How does a binder hold on to a helix whose exposed face mixes charged side chains with hydrophobic ones? Covering the hydrophobic groups is favorable, but charges taken out of water need new partners. That was the problem posed by UPF0145 protein BH0643 from Halalkalibacterium halodurans, at a site formed mainly by such a helix and the N-terminal strand. The structures and outcomes that follow came from a computational model, so they are plausible predictions that no experiment has checked.

The target sequence was: MMIVTTDRIDGYNVKAVKGYVKGSTVQTKHIGRDITAGLKGLVGGEIKGYSEMMDEARKLAIHRMAQDAEAKGANAVIGFRLQTSTVMANAAEIIAYGTAVEVEKE

The starting nanobody, numbered sequentially along its chain, was: DVQLVESGGGLVQAGGSLRLSCAASGFTISTAQMYWGRQAPGKGREWVSGIYGSGSPTAYASSVKGRFTISRDNAKNTLYLQMNNLKPEDTALYYCAKMEFRPSRIDDYWGQGTQVTVSS

This is the structural model for those sequences.
Amino acid sequence: MMIVTTDRIDGYNVKAVKGYVKGSTVQTKHIGRDITAGLKGLVGGEIKGYSEMMDEARKLAIHRMAQDAEAKGANAVIGFRLQTSTVMANAAEIIAYGTAVEVEKE
Amino acid sequence: DVQLVESGGGLVQAGGSLRLSCAASGFTISTAQMYWGRQAPGKGREWVSGIYGSGSPTAYASSVKGRFTISRDNAKNTLYLQMNNLKPEDTALYYCAKMEFRPSRIDDYWGQGTQVTVSS
Repeated sequence: MMIVTTDRIDGYNVKAVKGYVKGSTVQTKHIGRDITAGLKGLVGGEIKGYSEMMDEARKLAIHRMAQDAEAKGANAVIGFRLQTSTVMANAAEIIAYGTAVEVEKE
Repeated sequence: DVQLVESGGGLVQAGGSLRLSCAASGFTISTAQMYWGRQAPGKGREWVSGIYGSGSPTAYASSVKGRFTISRDNAKNTLYLQMNNLKPEDTALYYCAKMEFRPSRIDDYWGQGTQVTVSS
């Protein structure tokens, strides 16, 4: 599955637009407590436990988006974006989204 | 080179249990993004359960949630799928896959699969 932030993929033509696709995962406000705990435990560095958790959450969201695209018969996602939003008072959502397309090599 | 070898499939009666194994070589499983998929006869591939790194965000298809458990043994470099309360609709070729997140694509590497057949 090709995934690009651009509206086109160089060397490929869009054969069909399959529609909007997304994948998401929900994180609780306990991320905030985890960050605070990690900051108190860190000496001069990145908060590795939180950084790894956020990276894994993004990969899950992207994989869910790719599955949505595959189910629609797409082989690529263009206009790919990642976004965080608040969905309720104690939860945030990580969303991967874009336009599912079928492309063919020029 | 990435190699994935599935085992533990077989014939089982409805309500029974199986544990599938996926022996991995050519990479370290402990930090990898991996999943189990299945393909029933005459149907497309279906994602079943995934594990998305060392911190273990696991995810399940709604059809198997509460019945199946994904896990791994880092010392044996092996991924598992514990399947409980099996149903005839779980009959499929089960395969494990490794995801490679590249700058502009996701590449999947999968094994040959192991057959699971659930009789009524």

Each variant was compared with the baseline, the best design up to that point.

The first variant was Tyr52His/Phe101Val. In CDR2, Tyr52 lay against target Leu60 and His63 and hydrogen-bonded to the latter, while Phe101 in CDR3 covered target Lys59 and Ile62. The variant ranked far worse. It could not be placed reliably on the target, perhaps because two large rings had shrunk, although their effects could not be separated here.

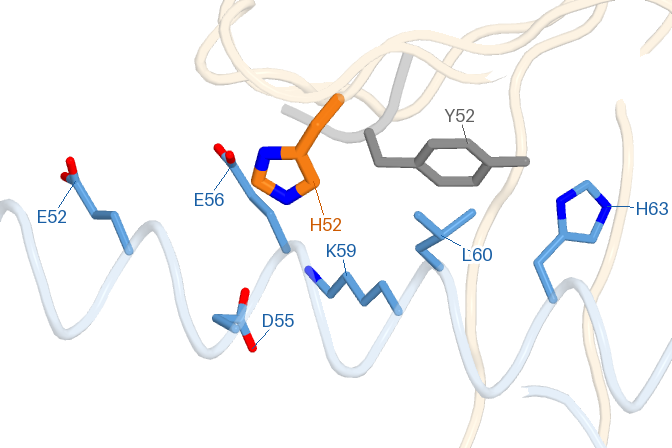
Tyr52His is overlaid on the baseline pose near target Lys59, Leu60 and His63, with the old side chain gray, the new one orange and target residues blue. Only one of the repeated predictions is pictured each time, with dashes for its possible hydrogen bonds; the text counts only contacts that most of the models share.

Thr31Asp/Arg105Gln changed a CDR1 threonine with no consistent target contact and a CDR3 arginine that rested on target Met2. Predicted binding was greatly reduced, and no dependable complex emerged. Both substitutions made the binder more negative, which may be unwelcome at a site with several glutamates.

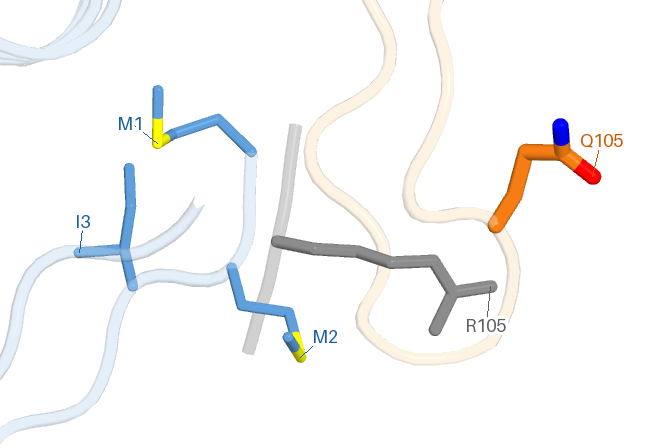
Arg105Gln is overlaid on the baseline pose beside target Met1, Met2 and Ile3.

Gly55Phe added a ring in CDR2, where glycine had offered a backbone hydrogen bond to target Glu56. The predicted effect was large and positive, and this became the baseline. Phe55 kept that bond and packed against target Glu52, Met53 and Glu56. Binder Ser56 gained a backbone bond to Glu56, while Pro57 lost its contact there. The ring probably helped by covering the methionine and the hydrocarbon stems of the glutamates.

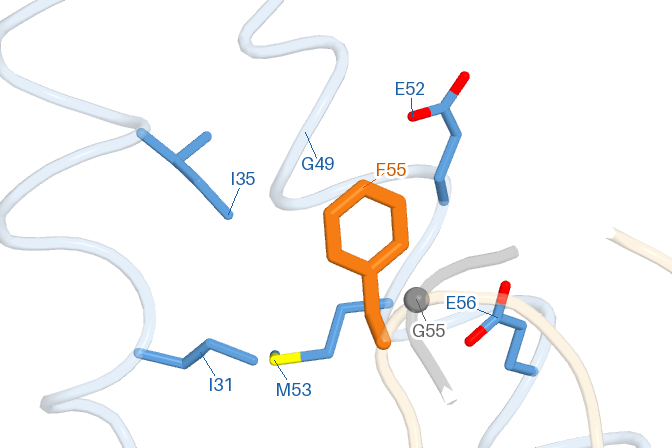
Gly55Phe is shown with target Gly49, Glu52, Met53 and Glu56.

Gly53Phe made the same exchange at a nearby CDR2 glycine that only grazed target Glu56. It ranked far worse, with no trustworthy pose. The loop may lack room for a ring here, or may need a backbone shape that glycine adopts easily.

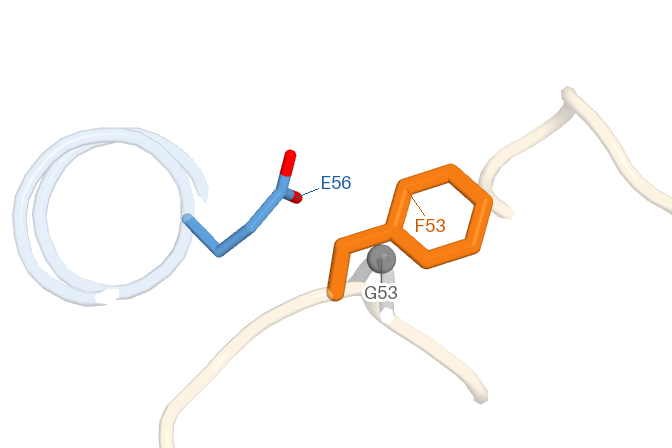
Gly53Phe is shown beside target Glu56.

Phe55Asn put a small amide in place of the ring lying across target Glu52, Met53 and Glu56. Predicted binding was reduced. Asn55 retained the backbone bond and added a hydrogen bond to Glu52, and binder Tyr52 picked up target Lys59, but these apparently did not repay the lost packing.

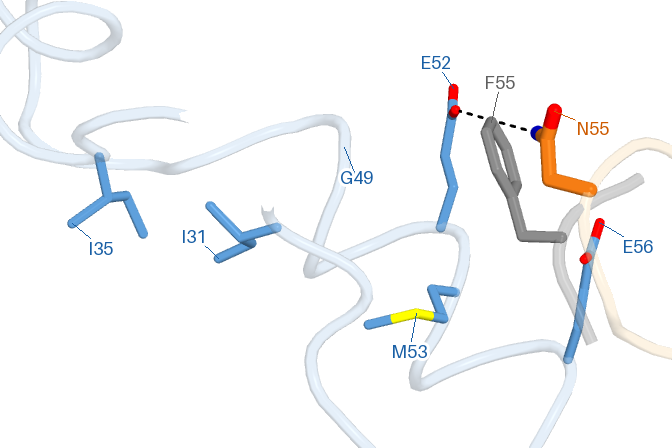
Phe55Asn is shown among target Glu52, Met53 and Glu56.

In CDR1, Gln33Asp replaced a glutamine that leaned on target Lys59. The predicted effect was strongly negative. Asp33 kept the contact and formed a salt bridge with the lysine, yet binder Tyr52 lost its packing on target His63, and Phe55 lost its packing on Met53 and Glu56. An ion pair must pay for shedding water, and this one seemed also to disturb the neighboring rings.

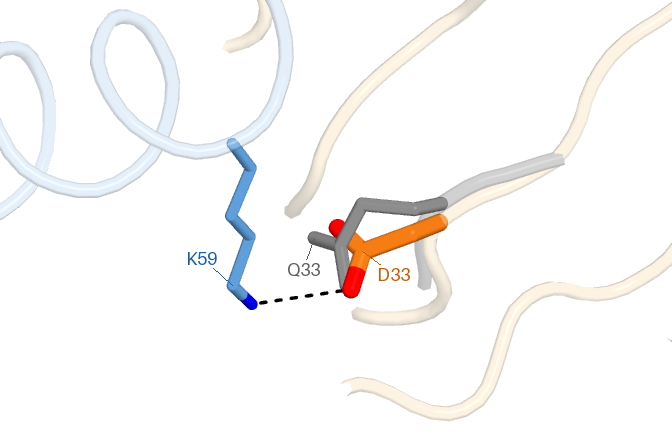
Gln33Asp is shown next to target Lys59.

Met99Leu altered a CDR3 residue that sat against target His63. This variant ranked better and was carried forward with Phe55. Leu99 still met His63, while new contacts appeared between binder Tyr52 and target Lys59, and between binder Ile106 and target Ile62. The branched, less flexible leucine may have seated the surrounding side chains more snugly.

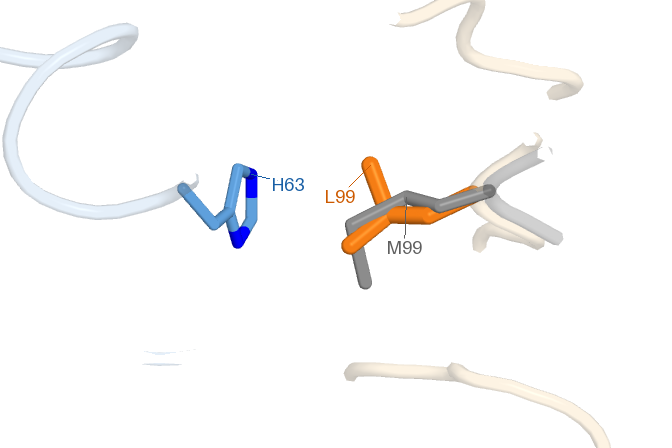
Met99Leu is shown against target His63.

Phe55Val/Leu99Arg changed both the ring over target Glu52, Met53 and Glu56 and the leucine on His63. Predicted binding was sharply reduced. Val55 kept only the backbone bond. Arg99 packed on and hydrogen-bonded to His63 and formed a salt bridge with target Glu70, but binder Asp108 now lay close to that same acid. Binder Tyr35, Tyr52 and Ala59 also lost contacts with the helix. Lost packing and charge repulsion probably outweighed the new polar bonds, though neither substitution could be blamed alone.

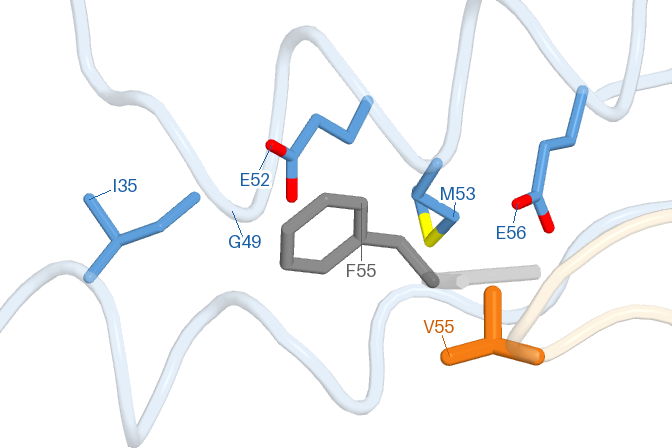
Phe55Val is shown with target Glu52, Met53 and Glu56.

Ser56Gly removed a CDR2 serine that touched target Met53 and bonded to target Glu56 through both backbone and side chain. Predicted binding was essentially unchanged, so the baseline stood. Gly56 hardly reached the glutamate, and the contacts gained with Leu99 disappeared. However, binder Ser54 gained a hydrogen bond to Glu56 and Pro57 packed against it, which may have compensated.

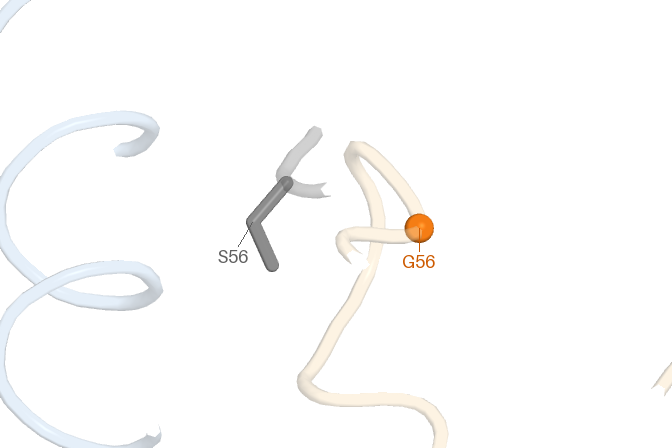
Ser56Gly is shown with the old binder laid onto the new pose and no target residue near enough to draw.

In CDR3, Ser104Val changed a residue whose backbone hydrogen-bonded to that of target Ile3. It ranked about the same and was not kept. The bond survived, as might be expected when the side chain takes no part in it. Binder Tyr52 lost its contact with target Lys59, and Ser56 a hydrogen bond to target Glu56, at no evident cost.

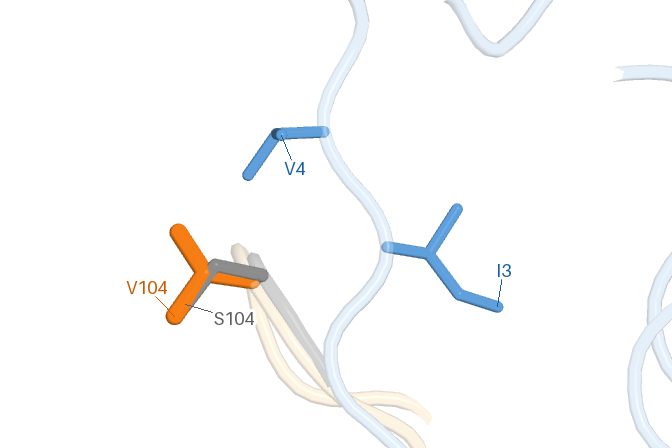
Ser104Val is shown alongside target Ile3 and Val4.

Pro57Leu replaced a CDR2 proline that, in this baseline, touched target Ile31. The predicted effect was neutral, and proline stayed. Leu57 made a backbone bond to target Glu56 and packed on Glu56, Ala57 and Leu60. Meanwhile binder Ser56 lost its bonds to that glutamate and Tyr52 left target Lys59, so gains and losses plausibly cancelled.

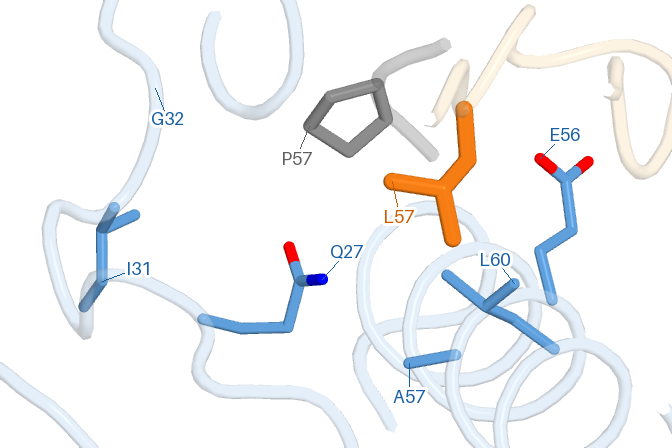
Pro57Leu is shown with target Gln27, Ile31, Glu56, Ala57 and Leu60.

Arg105Gly removed the side chain lying on target Met2. The variant ranked far worse, and its position on the target was uncertain. Lost packing, lost positive charge or a floppier CDR3 could each have contributed.

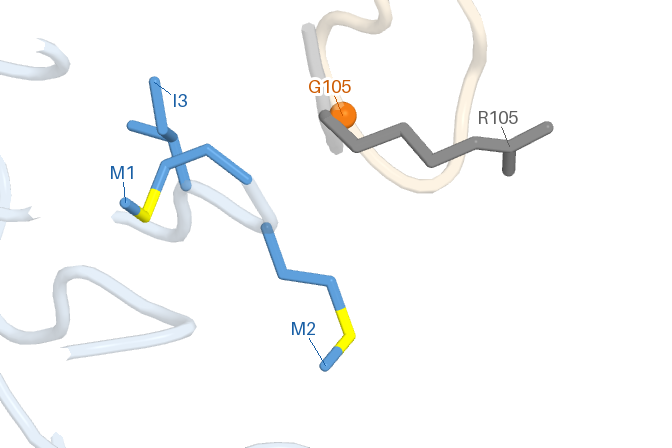
Arg105Gly is overlaid on the baseline pose near target Met1, Met2 and Ile3.

Tyr52His, now on its own, changed the ring that spanned target Lys59, Leu60 and His63 and hydrogen-bonded to His63. Predicted binding was greatly reduced, with no reliable pose to inspect. Histidine is aromatic too, but was probably too short and polar to do the same work. This substitution could have sufficed to explain the first variant, leaving the cost of Phe101Val unknown.

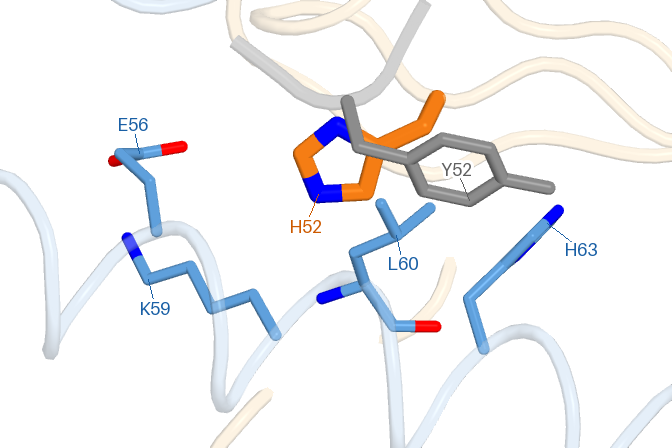
Tyr52His is shown with target Glu56, Lys59, Leu60 and His63.

Ser56Gly/Pro57Leu changed the adjacent CDR2 residues together, the serine that engaged target Met53 and Glu56 and the proline on target Ile31. The predicted effect was positive, and the pair entered the baseline. Both new residues made backbone bonds to Glu56, and Leu57 packed against target Gln27, Glu56 and Ala57, although binder Ile106 lost touch with target Ile62. Since each substitution had been neutral alone, glycine may have let the loop accommodate leucine without sacrificing a backbone bond.

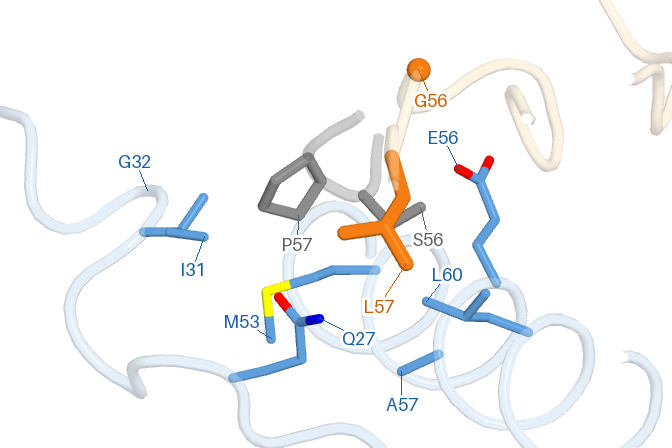
Ser56Gly/Pro57Leu is shown with target Gln27, Ile31, Met53, Glu56, Ala57 and Leu60.

Phe55Ile/Arg105Asp replaced the ring on target Glu52, Met53 and Glu56 and the arginine on Met2. It ranked far worse. Both new residues kept those contacts, and only the packing of binder Tyr52 on target Lys59 was lost, so the contacts explained little. Charge reversal at position 105 would fit the other variants that lost this arginine, but Ile55 may have shared the cost.

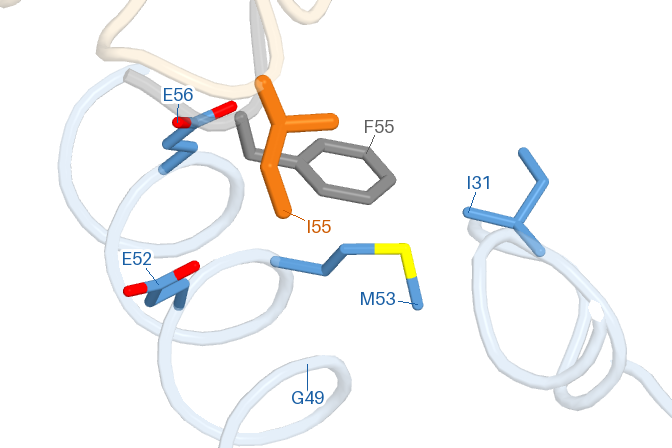
Phe55Ile is shown near target Glu52, Met53 and Glu56.

Leu99Met put methionine back where leucine lay against target His63. Predicted binding was reduced. Met99 still touched the histidine, while a salt bridge between framework Arg45 and target Glu70 was lost. Leucine had thus been preferred in two backgrounds, probably for its shape.

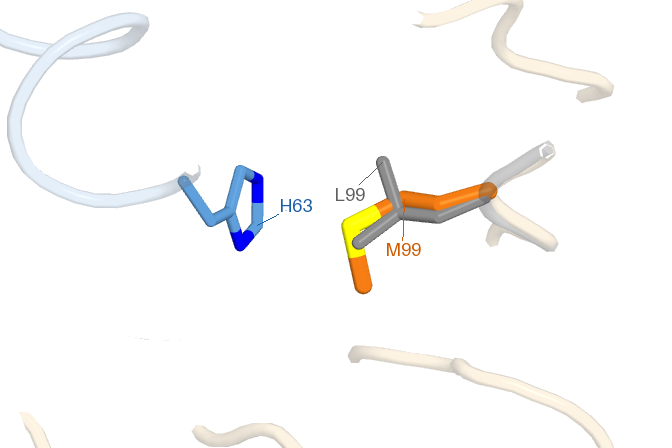
Leu99Met is shown beside target His63.

The best design overall carried Gly55Phe/Ser56Gly/Pro57Leu/Met99Leu. It ranked far better than the start, and its interface was predicted with confidence.

Its sequence was: DVQLVESGGGLVQAGGSLRLSCAASGFTISTAQMYWGRQAPGKGREWVSGIYGSFGLTAYASSVKGRFTISRDNAKNTLYLQMNNLKPEDTALYYCAKLEFRPSRIDDYWGQGTQVTVSS

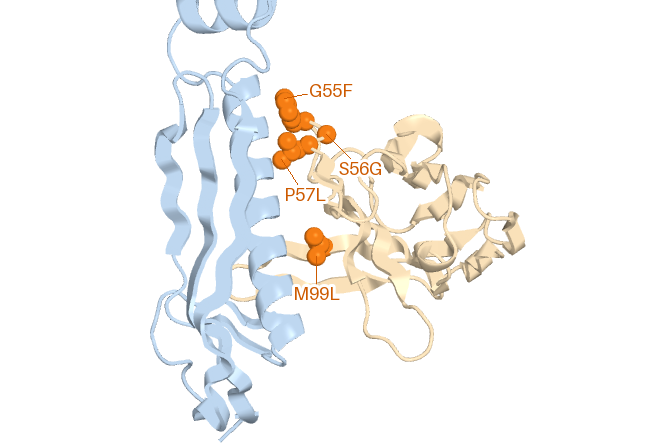
The whole final complex is shown with the target pale blue, the binder pale orange and the side chains that differ from the start as orange spheres.

What, then, did this target want from a binder? The predictions favored hydrophobic cover along the helix, with backbone hydrogen bonds to satisfy target Glu56. In CDR2 that meant tyrosine at 52 reaching target His63, phenylalanine at 55 over target Glu52, Met53 and Glu56, and glycine at 56 together with leucine at 57. In CDR3 it meant leucine at 99 and the long, positive arginine at 105, flanked by backbone bonds from positions 104 and 106 to the target's N-terminal strand. Position 104 accepted either serine or valine. Binder Gln33, Tyr35, Arg45, Trp47, Ala59 and Phe101 completed the modelled contact with the helix.

The predictions argued against a bulky ring at binder position 53, histidine at 52, a small polar residue at 55 and loss of the arginine at 105. They also cautioned against trading packing for salt bridges, since the variants that formed new ones from positions 33 and 99 lost packing elsewhere and ranked far worse.